# Reshaping a minibinder against a DUF3224 protein

The target was a DUF3224 domain-containing protein from Glaciecola sp.

Target sequence: MNEFTITGWDESTHKEQDNIKLSHASVTQSYVGILEGAAEISYQMVYTDKTKASYIGTERFEGTIDGRVGSVMFVHRGTYANGKVTSNFEVVPDTGTGELKGILGKGKFASGESQSVSYTFDYDL

Starting binder: DDDDDDDDDDDLIFMLINLIRRFPGDEDRQRYRELIARVVRLNRDGDLDDDIIEKLENLYYAYKFMGGMPPSVFIRLLEAIIR

Predicted complex (target, then binder):
Amino acid sequence: MNEFTITGWDESTHKEQDNIKLSHASVTQSYVGILEGAAEISYQMVYTDKTKASYIGTERFEGTIDGRVGSVMFVHRGTYANGKVTSNFEVVPDTGTGELKGILGKGKFASGESQSVSYTFDYDL
Amino acid sequence: DDDDDDDDDDDLIFMLINLIRRFPGDEDRQRYRELIARVVRLNRDGDLDDDIIEKLENLYYAYKFMGGMPPSVFIRLLEAIIR
Repeated sequence: MNEFTITGWDESTHKEQDNIKLSHASVTQSYVGILEGAAEISYQMVYTDKTKASYIGTERFEGTIDGRVGSVMFVHRGTYANGKVTSNFEVVPDTGTGELKGILGKGKFASGESQSVSYTFDYDL
Repeated sequence: DDDDDDDDDDDLIFMLINLIRRFPGDEDRQRYRELIARVVRLNRDGDLDDDIIEKLENLYYAYKFMGGMPPSVFIRLLEAIIR
């Protein structure tokens, strides 16, 4: 039930040398479940070949979390290898607004097979 | 398909063609076929510059390996790259 869909992906190579590629991806996505709303994400990605990457990112989510209205920032860390993405994200402290003020939390997601990706999110307010 | 400078472009085009099987709806498949025909023509005319090829390649790998991108979104984003 907790899922997101990617609604935008704009990735540019910043530098590529010796089979190592640094790229930046501007991503938008839409959430259903515990999170309901939309987000803008900025990833910095390091590829060691076309099938392996490590990345970090920042995300601004806007919508509701368990029905509480507001926005919040997440920081992401993840890897991609052998057709599999594994990501962790957590709330950046002091970035919750509105009814999300004071929120802390952590989540995870991994590769989806189709049009959406399942995620988990555990939080405290 | 046989030029040394064009080998990466041909590989990308073959990878894009192979994605047709991932589209569950006939409407998306038809739209995608038309879009691929445009990419093939642009490539033959020398109108796919390196920046466009790079963006197409990055989008392809994001779609194929990340999961979570609907076919209609992928088609729209691909279309925006090749305008």

All structures and binding outcomes here were predicted by computation, and none was measured.

## Helices 3 and 4 and their connecting loop

With E54Y + P71Q in the binder, the target was predicted to be engaged far more weakly than by the parent, initially the starting design. E54 in helix 3 had hydrogen-bonded to target T13 and its backbone, while P71 in helix 4 had rested against target Q115. The variant had no reliable pose, so neither substitution could be singled out.

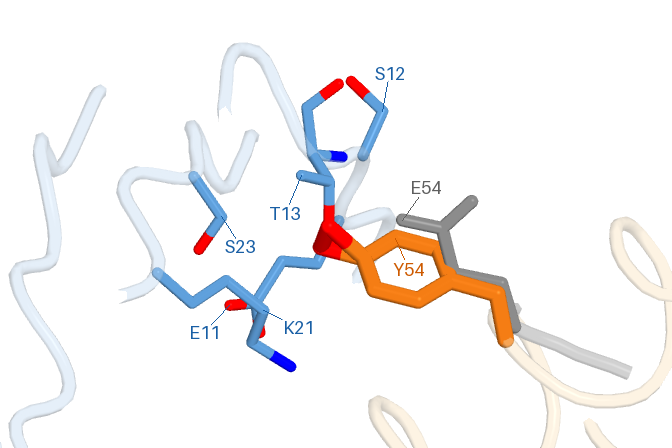
E54Y near target E11, S12, T13, K21 and S23, with the old side chain gray, the new one orange and target residues blue. Only one of the repeated predictions is pictured each time, with dashes for its possible hydrogen bonds; only those that persist from model to model count as bonds in the text.

G68L + L77F rendered the binder much less potent in the predictions, again without a dependable pose. Loop residue G68 had formed backbone hydrogen bonds with target I6 and S114, and L77 in helix 4 had lain against target G8 and W9. Larger side chains may have crowded these close approaches.

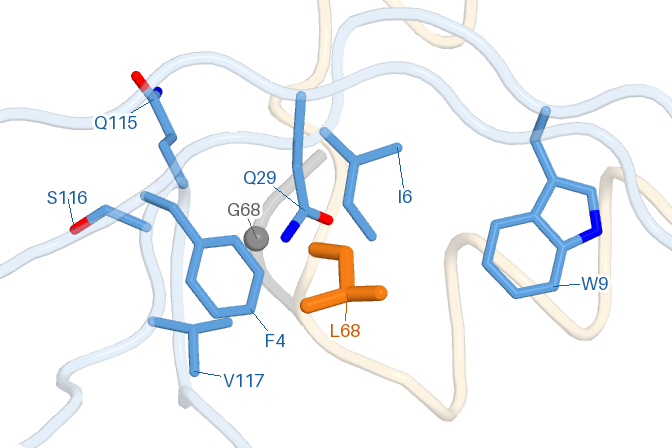
G68L laid onto the parent's pose, with target I6, W9, Q115 and V117 among the residues drawn.

The complex bearing E54D + Y61F + L77N was predicted to be tighter than the parent's. The shorter D54 preserved the bonds to target T13. N77 stayed against target G8 and hydrogen-bonded to the backbone of target W9, which a leucine side chain cannot do. Position 61 in helix 3 lost its packing against target K50. Elsewhere, binder M66 reached target Y80, while binder E57 lost its salt bridge to target K50 and binder R76 its bond to the target T7 backbone. The new bond from N77 plausibly helped, though it was not tested alone. This variant became the parent.

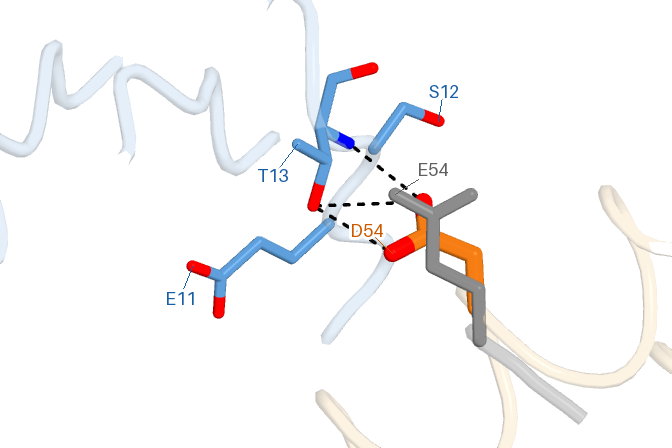
E54D beside target E11, S12 and T13.

## Around target D10 and Y80

Modelling suggested that F65H + I81K enhanced recognition of the target. H65 in helix 3 packed against target Y80, as phenylalanine had. In helix 4, I81 had made no lasting contact, whereas K81 lay against target D10, formed a salt bridge with it and hydrogen-bonded to the target W9 backbone. Lysine's reach and positive charge suit an exposed aspartate, making it the likelier contributor. Both substitutions were carried forward.

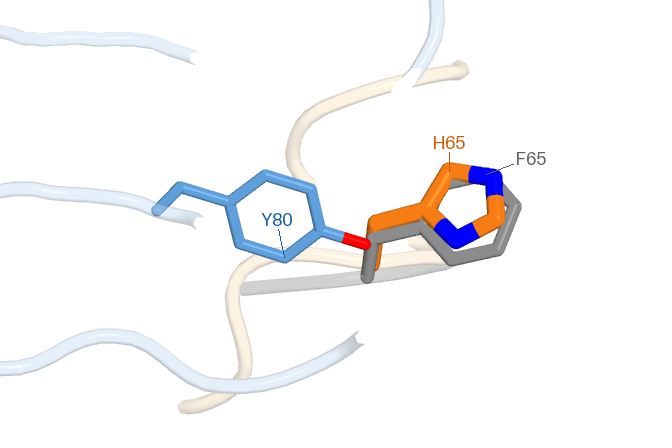
F65H beside target Y80.

M66I + R76E appeared to have little effect on computed binding. In the loop, M66 had packed against target Y80 and V85. Isoleucine packed against target W9 and V85 instead and kept the backbone bond to target S111, apparently trading one hydrophobic contact for another. Position 76 made no steady contact with either charge. The parent was retained.

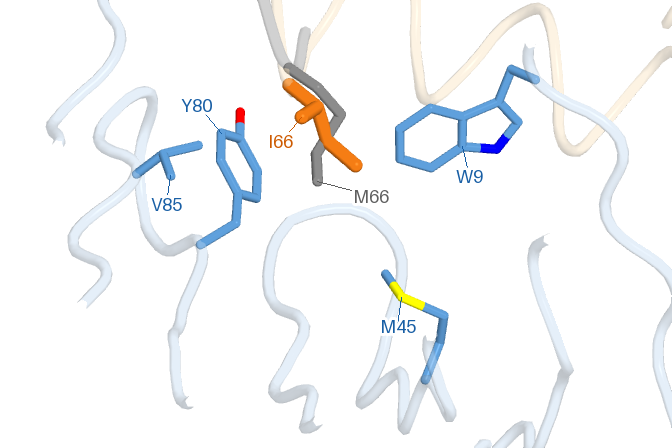
M66I among target W9, M45, Y80 and V85.

K55Y + H65W was predicted to strongly disfavor complex formation. In helix 3, tyrosine still touched target D10 but could not replace the salt bridge from K55. W65 packed against target Y80 and G83. Although binder E57 regained target K50, binder F61 lost the packing it had acquired against target Y47 and Y80, and N77 lost its bond to target W9. The missing charge, the bulkier ring or both may have unsettled the interface, and the variant was dropped.

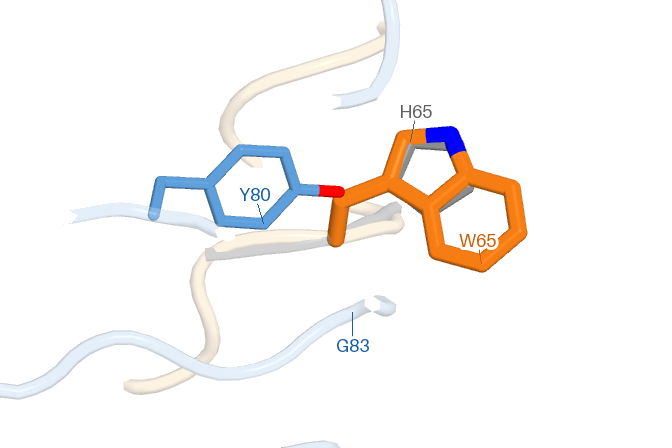
H65W beside target Y80 and G83.

With K55T + G67E in place, modelled engagement of the target fell far below the parent's. The short, neutral threonine only grazed target D10 and E11, so the salt bridge was lost again. Loop residue G67 had lightly brushed target I6, S111, G112, S114 and V117, whereas glutamate hydrogen-bonded to the backbone of target E113. That bond apparently could not make up for the lost charge pair or for bringing two acidic residues together.

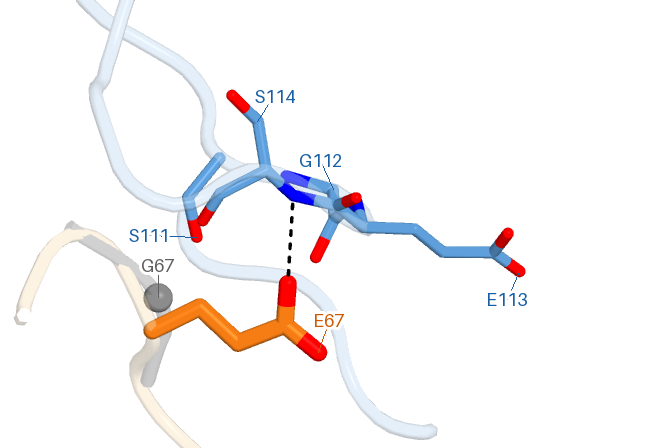
G67E beside target S111, G112, E113 and S114.

## Helix 3 and the loop

D54N + M66V made the binder less potent in the predictions. Asparagine, despite its similar shape to aspartate, only packed against target T13 and lost the hydrogen bonds. V66 lost the packing against target Y80 and V85, and its backbone bonded to target G112 rather than S111. Valine may have been too short to fill a space that methionine and isoleucine could occupy. The parent stayed.

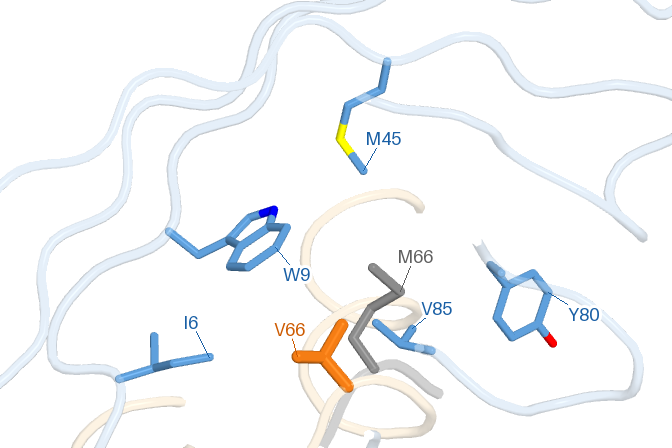
M66V among target I6, W9, M45, Y80 and V85.

The complex bearing F61V + A62E was expected to be much looser than the parent's, and no trustworthy pose emerged. F61 had packed against target Y47 and Y80, and its helix 3 neighbor A62 against target W9. Shrinking the first probably removed aromatic packing, while the second may have had no room for a larger, charged group.

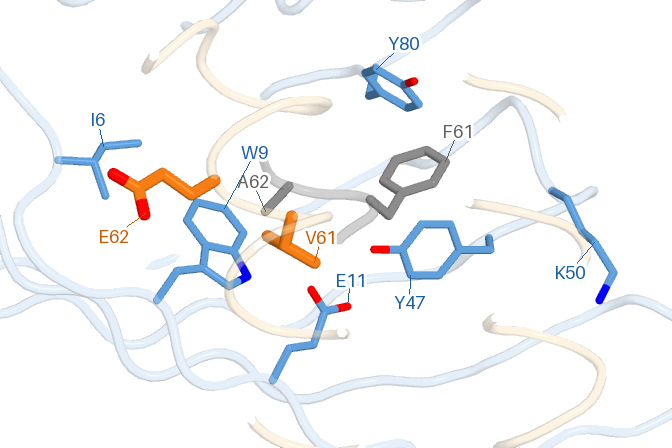
F61V + A62E near target I6, W9, E11, Y47, K50 and Y80.

The calculations suggested that D54T + N58V greatly hindered recognition. N58 in helix 3 had hydrogen-bonded to target K21 and the backbone of target E11. Valine could only pack, against target E11 and Y47, and T54 touched target T13 without bonding to it. Binder E57 gained a salt bridge to target K21, and F61 reached target T51 and A53. However, binder K55 lost its salt bridge, M66 its contact with target Y80, and K81 its bond to target W9. These distant changes suggested that the polar pair had helped to position the whole binder.

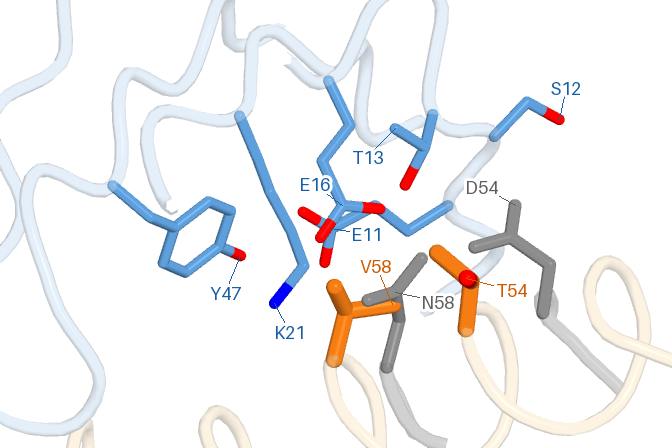
D54T + N58V near target E11, S12, T13, E16, K21 and Y47.

D54L + M66L + G67I appeared to impair modelled binding severely, and the variant could not be placed with confidence. Leucine at 54 had no polar group to offer target T13, leucine at 66 changed the shape presented to target Y80 and V85, and isoleucine added bulk where G67 had skimmed the target. Their separate effects remained unknown.

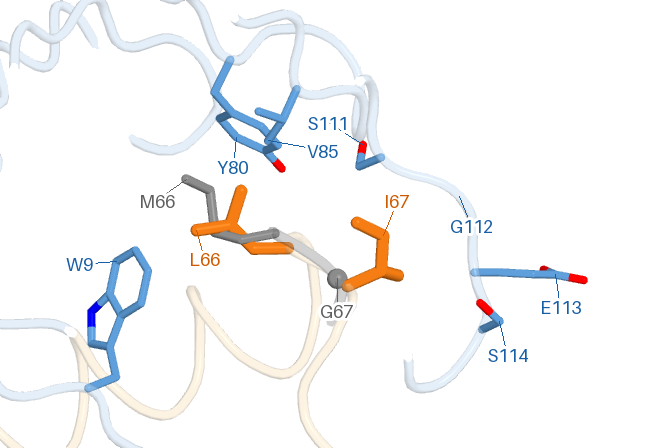
M66L + G67I near target W9, Y80, V85 and S111 through S114.

## Across the helices and the loop

R22E + D51H was predicted to favor complex formation. Position 22 in helix 1 made no steady contact before or after. In helix 3, H51 just brushed target S12, where aspartate had made no lasting contact. So little contact did not explain the gain, but this variant became the parent.

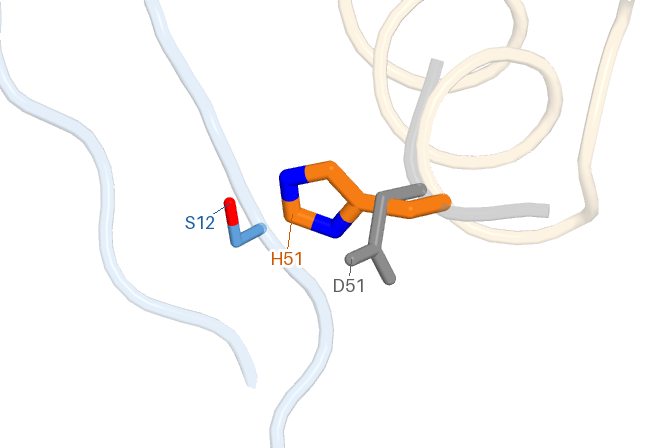
D51H beside target S12.

With M15E + Q30R + K64Q in place, the target was predicted to be engaged about as well as by the parent. These positions, in helices 1, 2 and 3 respectively, made no persistent target contact in either form, which probably explained their tolerance of changed charge. The substitutions were not kept.

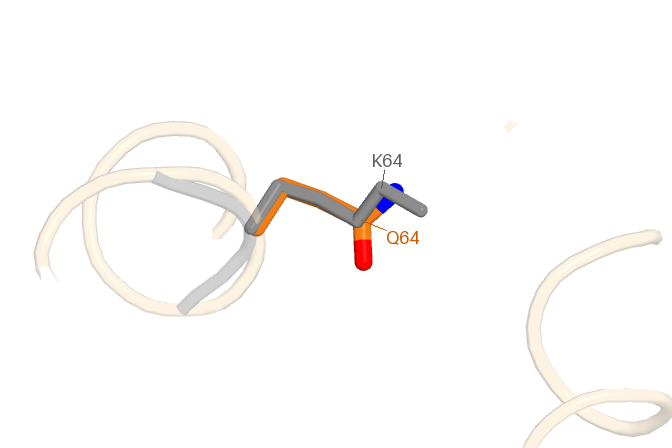
K64Q, with no target residue close enough to draw.

D54R + M69Q rendered the binder far less potent by prediction. R54 formed a salt bridge with target E16 but abandoned target T13. In the loop, M69 had packed against target I6 and W9, and the more polar glutamine kept only I6. Binder K55 gained a hydrogen bond to target S12, while N77 lost its bond to target W9. The new polar contacts were evidently poor compensation for those given up.

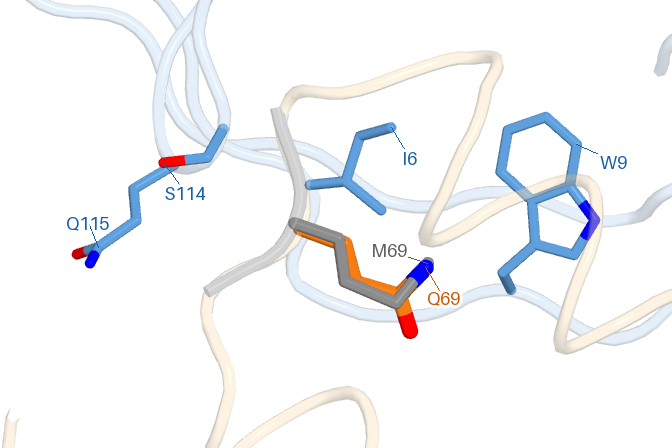
M69Q near target I6, W9, S114 and Q115.

The complex bearing H51Y + G68E was computed to be much looser than the parent's. Y51 lost histidine's faint contact with target S12, although binder K55 now bonded to that serine. E68 kept the backbone bond to target I6 and packed against target V117, but lost the backbone bond to target S114. Binder P70 and P71 also came away from target Q115. As with G68L, adding a side chain may have prevented the loop from seating closely.

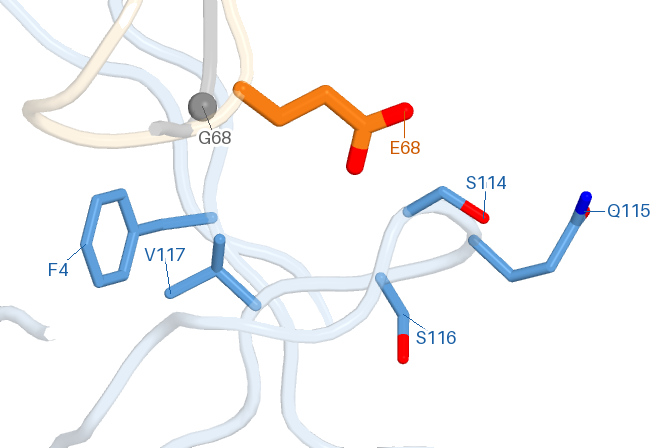
G68E near target F4, S114, Q115, S116 and V117.

Modelling suggested that D26E + E27R left recognition essentially unchanged. Neither helix 2 position touched the target steadily before or after, consistent with the indifference to side-chain length and charge. The parent was retained.

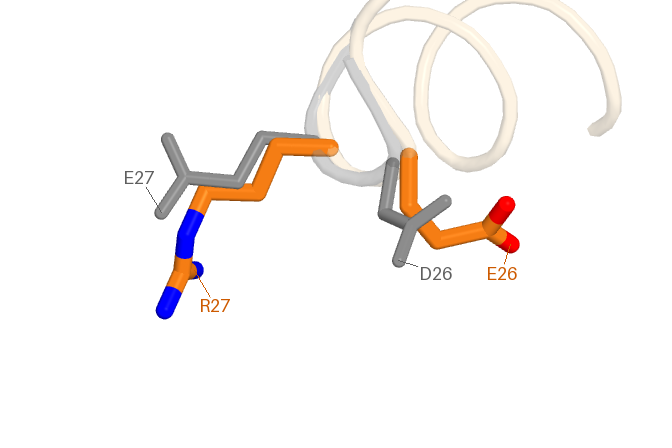
D26E + E27R, with no target residue near enough to draw.

D6E + K55R appeared to make little difference to predicted binding and was not adopted. Position 6 in helix 1 stayed out of contact. R55 lost lysine's packing against target D10 but preserved the salt bridge, unlike tyrosine or threonine, suggesting that positive charge was what mattered.

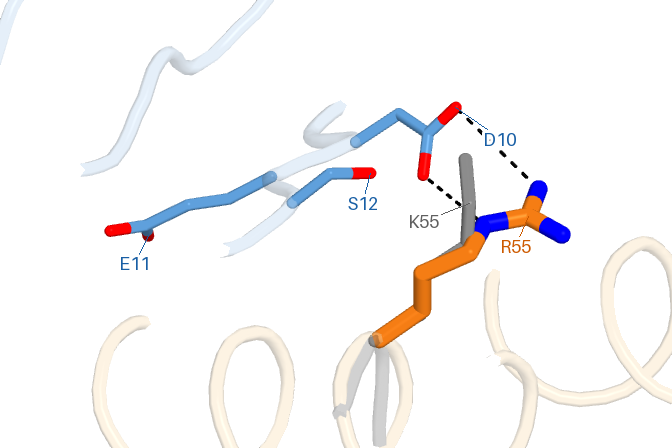
K55R beside target D10, E11 and S12.

I17R + K55R was expected to leave complex formation largely unaffected. Position 17 in helix 1 had no stable target contact as either residue, and R55 again paired with target D10. Arginine seemed an adequate substitute with no clear advantage, so the parent stayed.

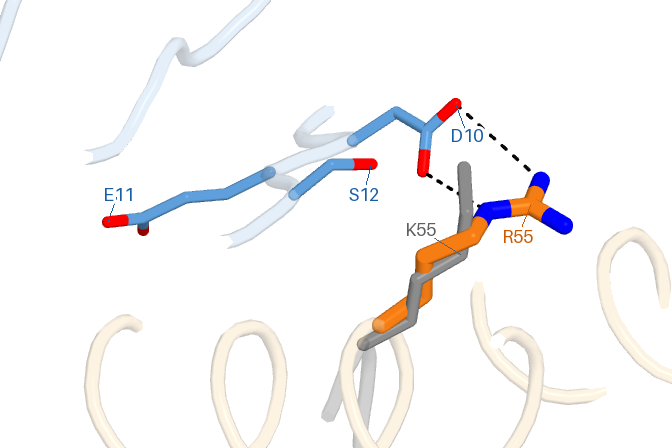
K55R in the I17R + K55R variant, near target D10, E11 and S12.

## The interface as a whole

The best design carried R22E + D51H + E54D + Y61F + F65H + L77N + I81K. It had a confidently modelled interface and was predicted to bind far better than the starting design.

Final binder: DDDDDDDDDDDLIFMLINLIREFPGDEDRQRYRELIARVVRLNRDGDLDDHIIDKLENLYFAYKHMGGMPPSVFIRNLEAKIR

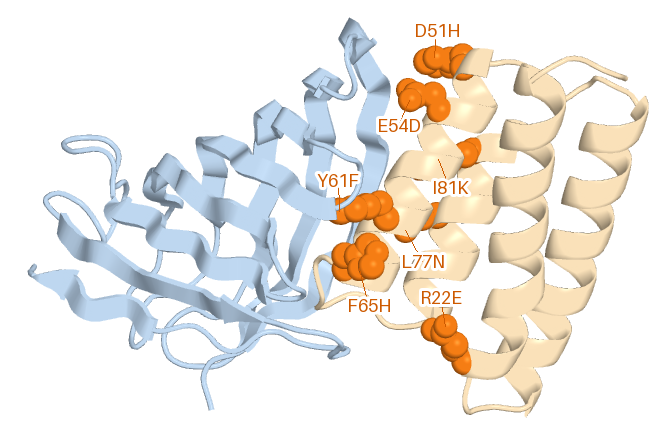
The final complex, with the target pale blue, the binder pale orange and side chains that differ from the start as orange spheres.

The predictions favored a binder that satisfied the backbone of the target strand from I6 to T13. Binder D54 bonded to target T13, N58 to target E11, T13 and K21, and N77 to the backbone of target T7 and W9. Position 54 suited an acid, since every variant with a nonacidic replacement fared worse, though always alongside another substitution. Target D10 was best served by positive partners: lysine or arginine at binder position 55, and lysine at 81.

Around target W9, Y47, Y80 and V85, the favored binder side chains were an aromatic ring at 61, a small alanine at 62, a modest ring at 65, and methionine or isoleucine at 66. Histidine at 65 also hydrogen-bonded to target Y80 in the final model. Binder M69 covered target I6 and W9, while P70, P71 and V73 packed against target T5, Q115 and T7. Glycines at binder positions 67 and 68 probably let the loop lie close enough for its backbone bonds.

Because substitutions were tested in groups, these preferences remained inferences. The predictions argued against adding side chains to those glycines, removing the charge at 55, shortening the hydrophobic side chain at 66, or giving up the hydrogen bonds at 54 and 58 for new contacts elsewhere.